Nanobody edits against a plasmid stabilization protein

The target is a bacterial plasmid stabilization protein.

Target sequence: MYQITITASAQKKLSKLPANVQERISAKIDTLAIDPRPPGCKKLTGRPGYRIRIGDYRVIYLIEDGKLTVLIVDVGDRKNIYE

Starting nanobody, numbered sequentially along the chain: EVQLVESGGGLVQPGGSLRLSCAASGRTFSTRTMAWYRQAPGKGRELVAGISGGGRTDYADSVKGRFTISRDNAKNTLYLQMNSLRPEDTAVYYCAASLFANILPSFLTEGLYAYWGQGTLVTVSS

Predicted complex (target, then binder):
């Protein structure tokens, strides 16, 4: 199982989203502990990391397989996230 | 909706023990990261102890070895066993439930705890 961590900035962005969106995004983030490369994830081009989608929202994260960790670095509406 | 109700606070002498309980109602309790926070008079709220959905625990340095967090998923109840109490432990203790199952409390900011109890007062005094 991967350990999930979240940057302070990503937590702040998540906390500002509507409550139902926060629940959907948090549930999806939790699944990364079991499988950090789920169906529908994409490896980013031009920056390190991966992206998953939840409706109109995106989560940007890094995977460190050697340490079994996932770091959530950004969360937001697709208009506010540059992949 | 999740409601959290703390109990077990009271007045105790230094060196004494108390067991706090947090009864949860509503949504499934057993999968959420849960925490105890405390707020001393005139101070900010601080993490005391937490437990993830998978059962991993985390403690503030000031309470390690003295406090034990546990959960009983059958009763939807979170516990804090507090031993060797000191006057510095005097605070209102809050139960909190996060949005996450698999993130330890020490990695979460206070703002990602979606549900909070009303608090129970613990006073440690001679």

All structures and binding outcomes here are computed predictions, not experimental measurements.

Step 1. A101→S/N102→F/L112→Y, all in the binder's CDR3, ranks far lower than the starting design. Before the edits, binder A101 and N102 hydrogen-bond to target D30, N102 also rests against target A33, and binder L112 lies on the helical target residues Q11, L14 and S15. The variant has no reliable placement on the target, so there are no new contacts to compare and no single edit can be blamed. The starting design remains the parent.

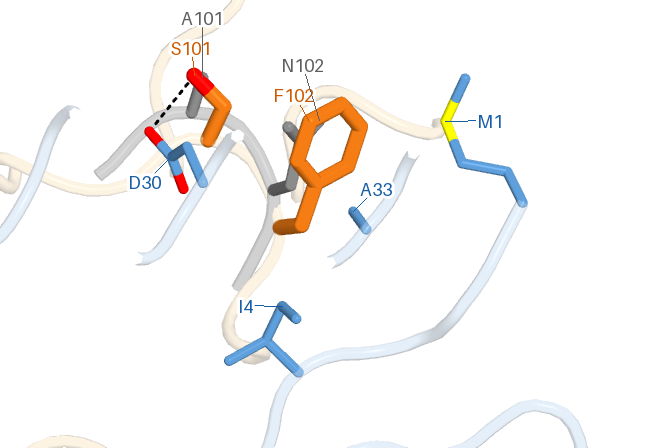
N102→F and A101→S, with old side chains in gray, new ones in orange, and target M1, I4, D30 and A33 in blue. The close-ups each come from a single predicted structure, whose polar contacts are dashed; the text counts only contacts that most of the models share.

Step 2. With F107→E in CDR3, the design ranks about level with the parent. The phenylalanine lies across target strand residues Q3 and T5 while its backbone hydrogen-bonds to target Q11. Glutamate gives up Q3 but keeps T5 and the backbone bond. This suggests that the aromatic ring is dispensable here, perhaps because the methylenes of glutamate cover enough of the threonine. The edit is not carried forward.

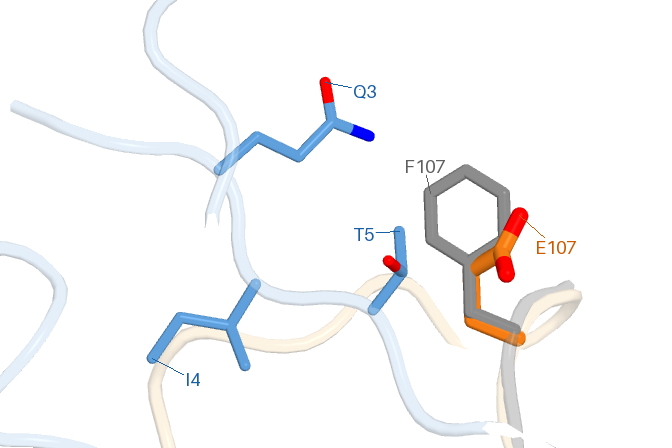
F107→E beside target Q3, I4 and T5.

Step 3. R56→S/L99→P/F107→P is inferior by the score. In CDR2, serine loses the arginine's faint contact with target Q3. Binder P99 sits against target Q22, E23 and S26 but lacks the backbone hydrogen bond that leucine makes to S26. Binder P107 keeps its bond to target Q11 and leaves the strand. Elsewhere, binder R32 gains a salt bridge with target E23, while binder F100 comes away from target I6 and D30. The prolines may constrain the loop in a less suitable shape, though neither is tested alone. The parent stays.

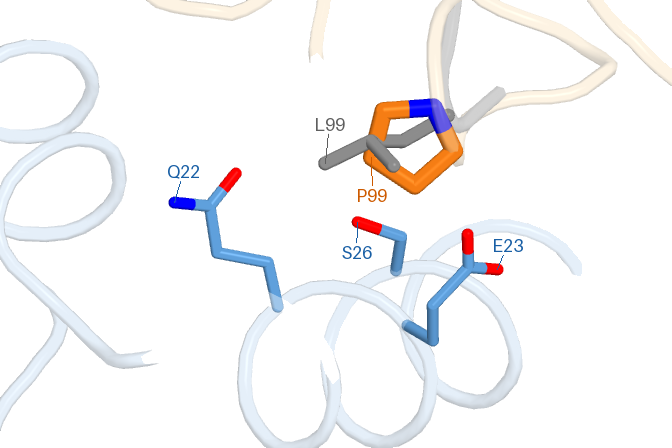
L99→P with target Q22, E23 and S26.

Step 4. The CDR3 pair L108→Y/T109→Y ranks far lower and is dropped. In the parent, L108 only grazes target Q11, whereas T109 fits against that glutamine and hydrogen-bonds to it through backbone and side chain. No dependable pose emerges for the variant. Tyrosine carries its hydroxyl much farther from the backbone than threonine does, so it plausibly cannot reproduce that close pairing, but the added bulk at 108 could also matter.

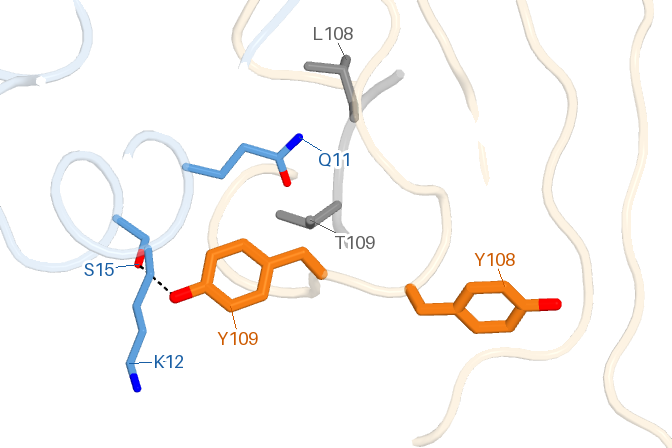
T109→Y and L108→Y near target Q11, K12 and S15.

Step 5. A101→S/F107→L/L108→T leaves the design ranking lower than the parent. Binder S101 retains the backbone bond to target D30, and T108, like the leucine it replaces, just brushes target Q11. Binder L107 holds target T5 and Q11 but loses Q3, while the unedited L99 picks up target E23. Losing the Q3 contact makes little difference in step 2, so these small changes do not clearly explain the drop. None of the edits is kept.

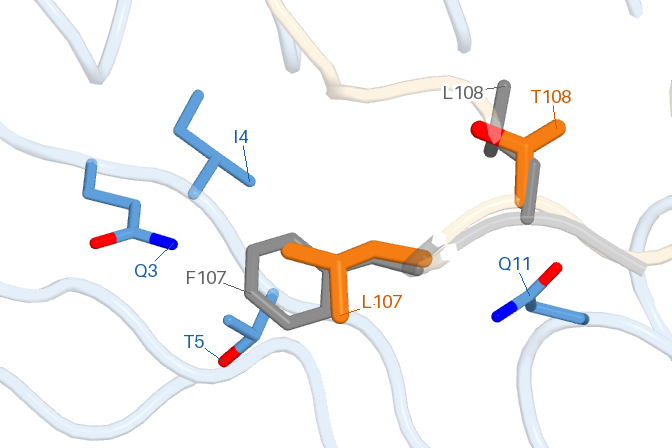
F107→L and L108→T with target Q3, I4, T5 and Q11.

Step 6. The single CDR3 edit L99→N is superior by the score. Leucine leans on target Q22 and makes a backbone hydrogen bond to target S26; asparagine trades these for contact with target E23. This stretch of helix is polar, and a small neutral amide may suit it better than a hydrophobic branch, although no new hydrogen bond from N99 appears. The N99 design becomes the parent.

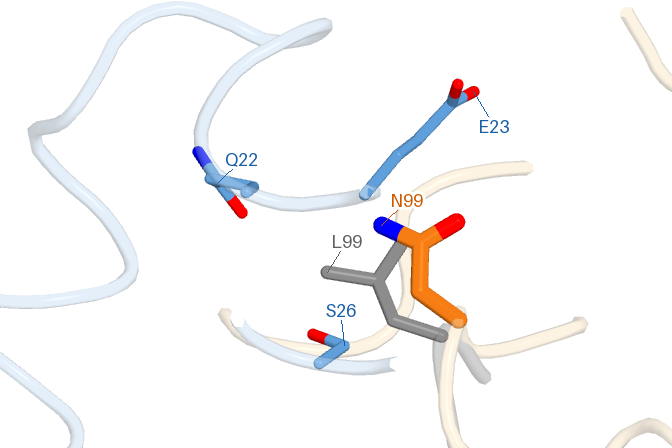
L99→N alongside target Q22, E23 and S26.

Step 7. L108→T, now on its own, ranks far lower. Either side chain makes only glancing contact with target Q11, and the differences show up elsewhere. Binder I103 loses target I4 and binder L112 loses target S15, while binder L104 gains target Q3. One inference is that L108 supports the shape of CDR3, so that a smaller, polar, beta-branched replacement disturbs the residues that do meet the target. The parent keeps its leucine.

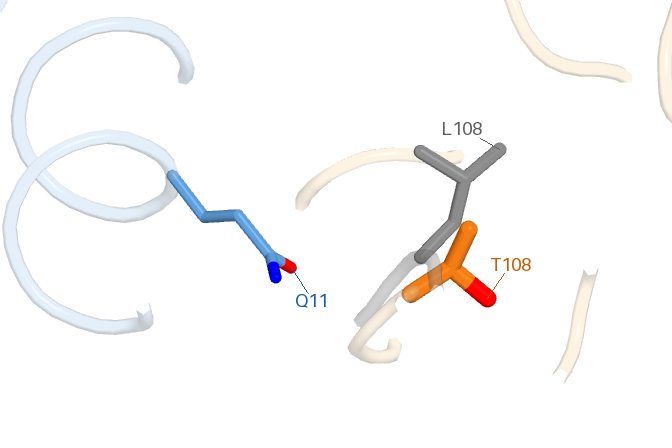
L108→T next to target Q11.

Step 8. After N99→K, the design is far inferior by the score. Lysine turns the asparagine's contact with target E23 into a salt bridge and also reaches target Q22, but binder Y115 loses the hydrogen bond it makes to E23 in the parent. The lysine may compete with the tyrosine for that carboxylate. An exposed salt bridge often returns little once the costs of shedding water and ordering a long side chain are paid. N99 stays.

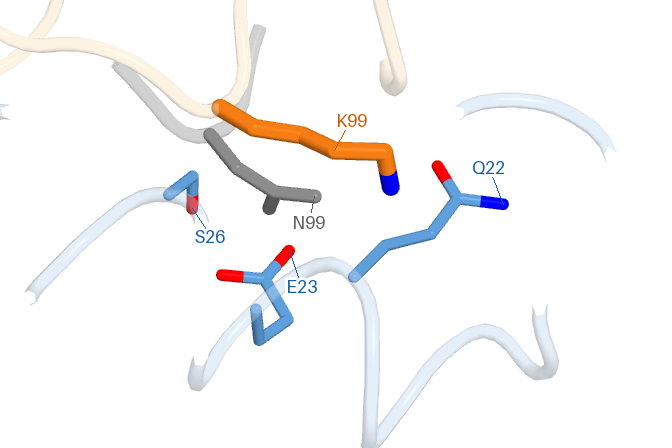
N99→K with target Q22, E23 and S26.

Step 9. I103→L/F107→I/L108→Q ranks far below the parent. Binder I103 nestles against target I4 and I6, which leucine hardly reaches. Binder I107 has no lasting contact in place of the phenylalanine's hold on target Q3, T5 and Q11, and Q108 remains marginal at Q11. Binder F100 also loses target I6, and binder N102 loses its hydrogen bond to the backbone of target D30. The loop appears to loosen from the target strand, with the cause unresolved among the edits. All are discarded.

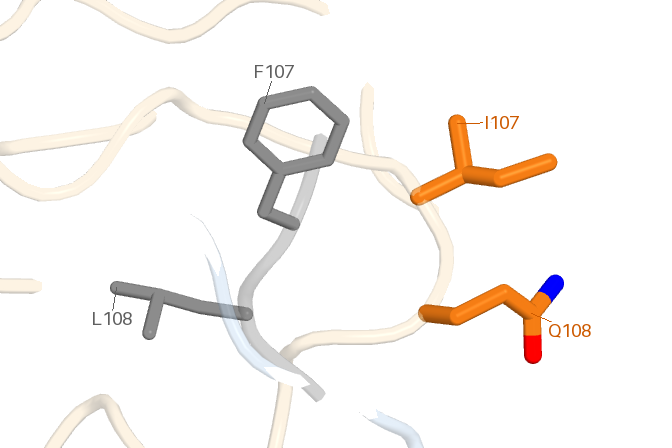
F107→I and L108→Q, with the old binder laid onto the new pose and no target residue near enough to draw.

Step 10. For N102→F/F107→L, the ranking is far lower. The pose shifts: residue 102 leaves target D30 and A33, and its new ring settles among target I4, I6, S26 and I29. Binder F100 loses target I6, I29 and D30 and meets Q22 instead, while L107 makes no sustained contact. Binder N99 gains a hydrogen bond to the backbone of target A19, and binder I103 gains target Q3. In this combination F102 seems to take over much of the site of F100, putting the loop out of register. The parent is unchanged.

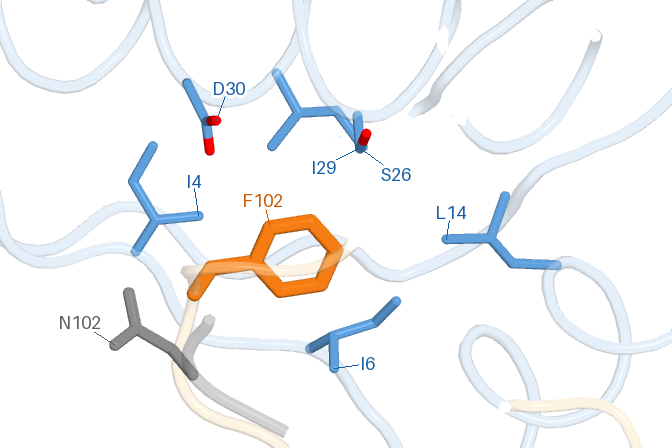
N102→F with target I4, I6, L14, S26, I29 and D30, the old binder superposed on the new pose.

Step 11. N102→F/G111→S/A114→N ranks higher than the parent. This time F102 keeps the backbone bond to target D30 and lies against target M1, D30 and A33, exchanging the asparagine's side-chain hydrogen bond for broader packing. Binder S111 skims target Q11 as well as the S15 that glycine brushes. Binder N114 hydrogen-bonds to target Q22, where alanine has no stable contact. The ring and the new amide are both plausible contributors, but neither is isolated, and comparison with step 10 suggests that where F102 lands depends on the rest of the loop. All three edits pass into the new parent.

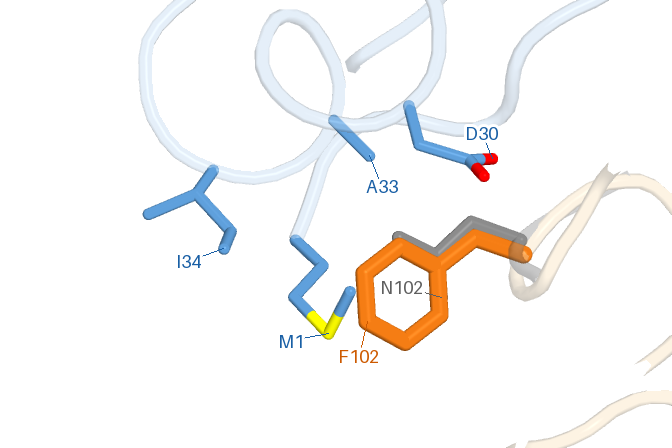
N102→F among target M1, D30, A33 and I34.

Step 12. I103→S/T109→D is inferior by the score, by a wide margin. The parent's I103 covers target I4 and I6, and its T109 hydrogen-bonds to target Q11; the variant cannot be placed with confidence. Serine removes most of a hydrophobic side chain, and aspartate swaps a hydroxyl donor for a charged acceptor. Either could undermine the interface, and the pair does not show which. Neither is retained.

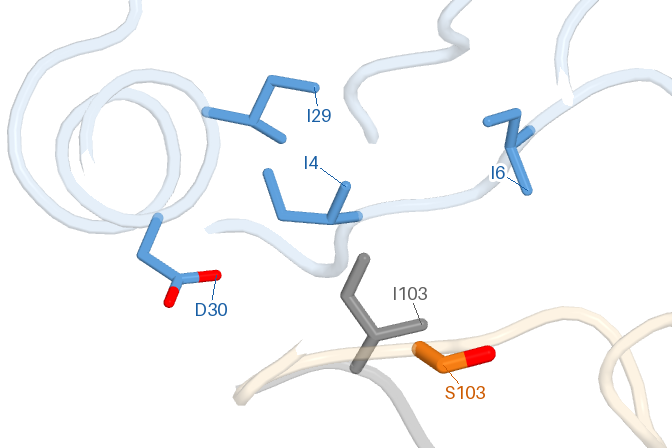
I103→S with target I4, I6, I29 and D30.

Step 13. With G54→D/L112→M, the design is superior by the score. In CDR2, D54 comes just within reach of target M1, whereas glycine makes no persistent contact. In CDR3, M112 covers the same target Q11, L14 and S15 as leucine. Its flexible, unbranched chain may follow the helix surface more closely, but the contacts change too little to explain the gain or assign it to one edit. Both are carried forward.

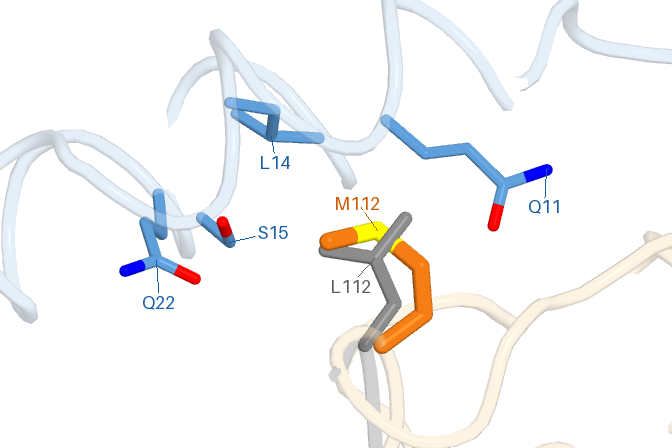
L112→M beside target Q11, L14, S15 and Q22.

Step 14. R56→S/F107→L/L108→S ranks far lower. The binder adopts a different pose, with residue 107 moving from target Q3 and T5 to target A8, Q11 and K12, and its backbone bond switching from target Q11 to S15. Binder S56 loses the slight contact with target Q3, and S108 grazes target Q11 and S15 instead of I6 and Q11. The rearrangement fits a supporting role for L108, though the other edits may share in it. The parent stands.

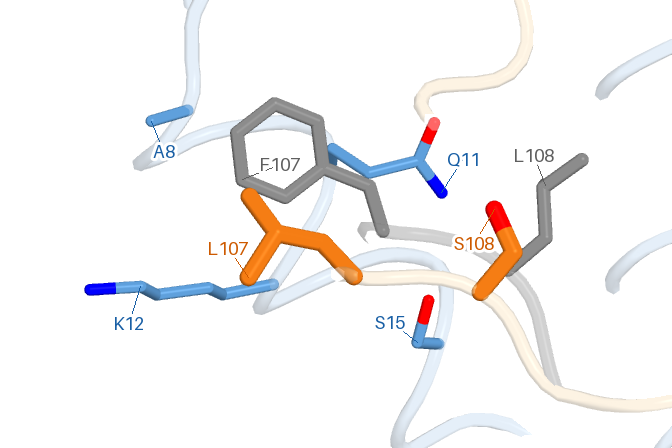
F107→L and L108→S with target A8, Q11, K12 and S15, the old binder overlaid on the new pose.

Step 15. A101→V/L108→F proves far inferior by the score and is set aside. Binder V101 makes the same backbone bond to target D30 as alanine, and F108 stays at the fringe of target I6 and Q11, as leucine does. The contacts do not account for the result. Strain from larger side chains within the loop is one possibility.

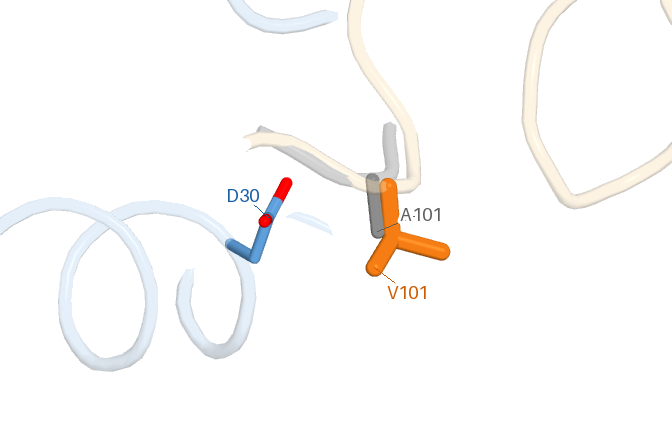
A101→V next to target D30.

Step 16. N99→D/I103→T/N114→Y ranks far lower than the parent. Binder D99 still meets target E23, but now sets a negative charge beside another. Binder T103 loses target I6 and scarcely reaches I4. Binder Y114 rests on target A19 and gives up the hydrogen bond to target Q22. Charge repulsion, reduced hydrophobic cover and the missing bond could each contribute, and the edits are not kept.

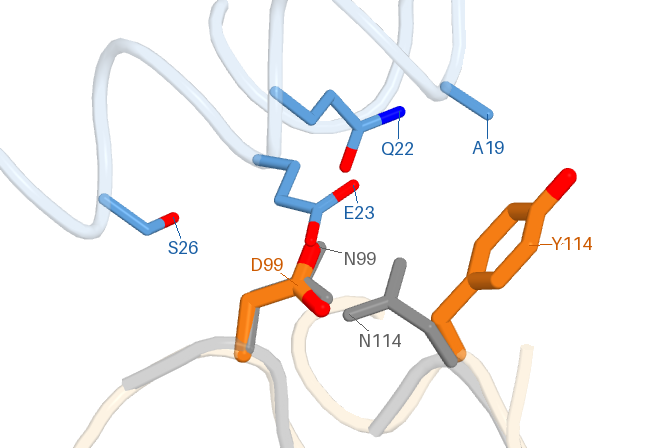
N99→D and N114→Y with target A19, Q22, E23 and S26.

The best design overall is the one from step 13, which carries G54→D/L99→N/N102→F/G111→S/L112→M/A114→N. It ranks far higher than the start, and its interface is predicted with confidence.

Final sequence: EVQLVESGGGLVQPGGSLRLSCAASGRTFSTRTMAWYRQAPGKGRELVAGISGDGRTDYADSVKGRFTISRDNAKNTLYLQMNSLRPEDTAVYYCAASNFAFILPSFLTESMYNYWGQGTLVTVSS

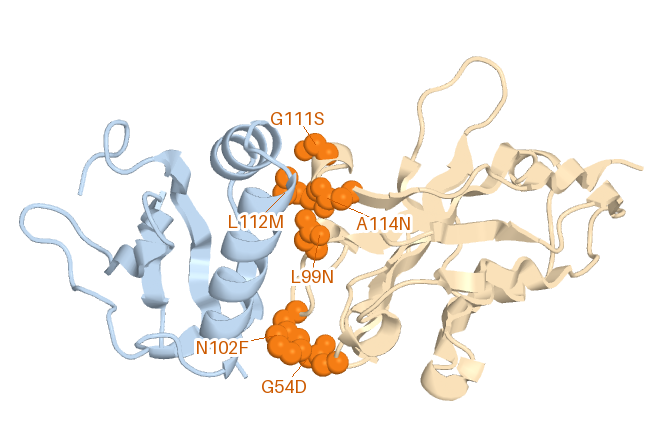
The whole final complex, with the target in pale blue, the binder in pale orange, and side chains that differ from the start as orange spheres.

Against this target, the predictions favor a CDR3 that lays hydrophobic side chains across the strand and helices. Binder F100, never edited, sits among target I6, L14, S26 and I29, and binder I103 covers target I4 and I6. Phenylalanine at binder 102 extends the patch to target M1 and A33, and methionine or leucine at 112 covers target Q11, L14 and S15, although the gains with F102 and M112 come only alongside other edits. Binder 107 accepts glutamate about as well as phenylalanine in the starting design, with both keeping target T5 and the backbone bond to Q11.

Around that patch, the predictions favor neutral polar partners: binder T109 for target Q11, N114 for target Q22, and N99 with Y115 for target E23, while the backbone of binder 101 and 102 holds target D30. They also favor leucine at 108 despite its slight contact, since every variant that replaces it ranks lower. The clearest edits to avoid are lysine at 99 and threonine at 108, each tested alone. Combined edits also caution against replacing I103 or T109, enlarging A101, putting aspartate at 99, or introducing proline at 99 and 107.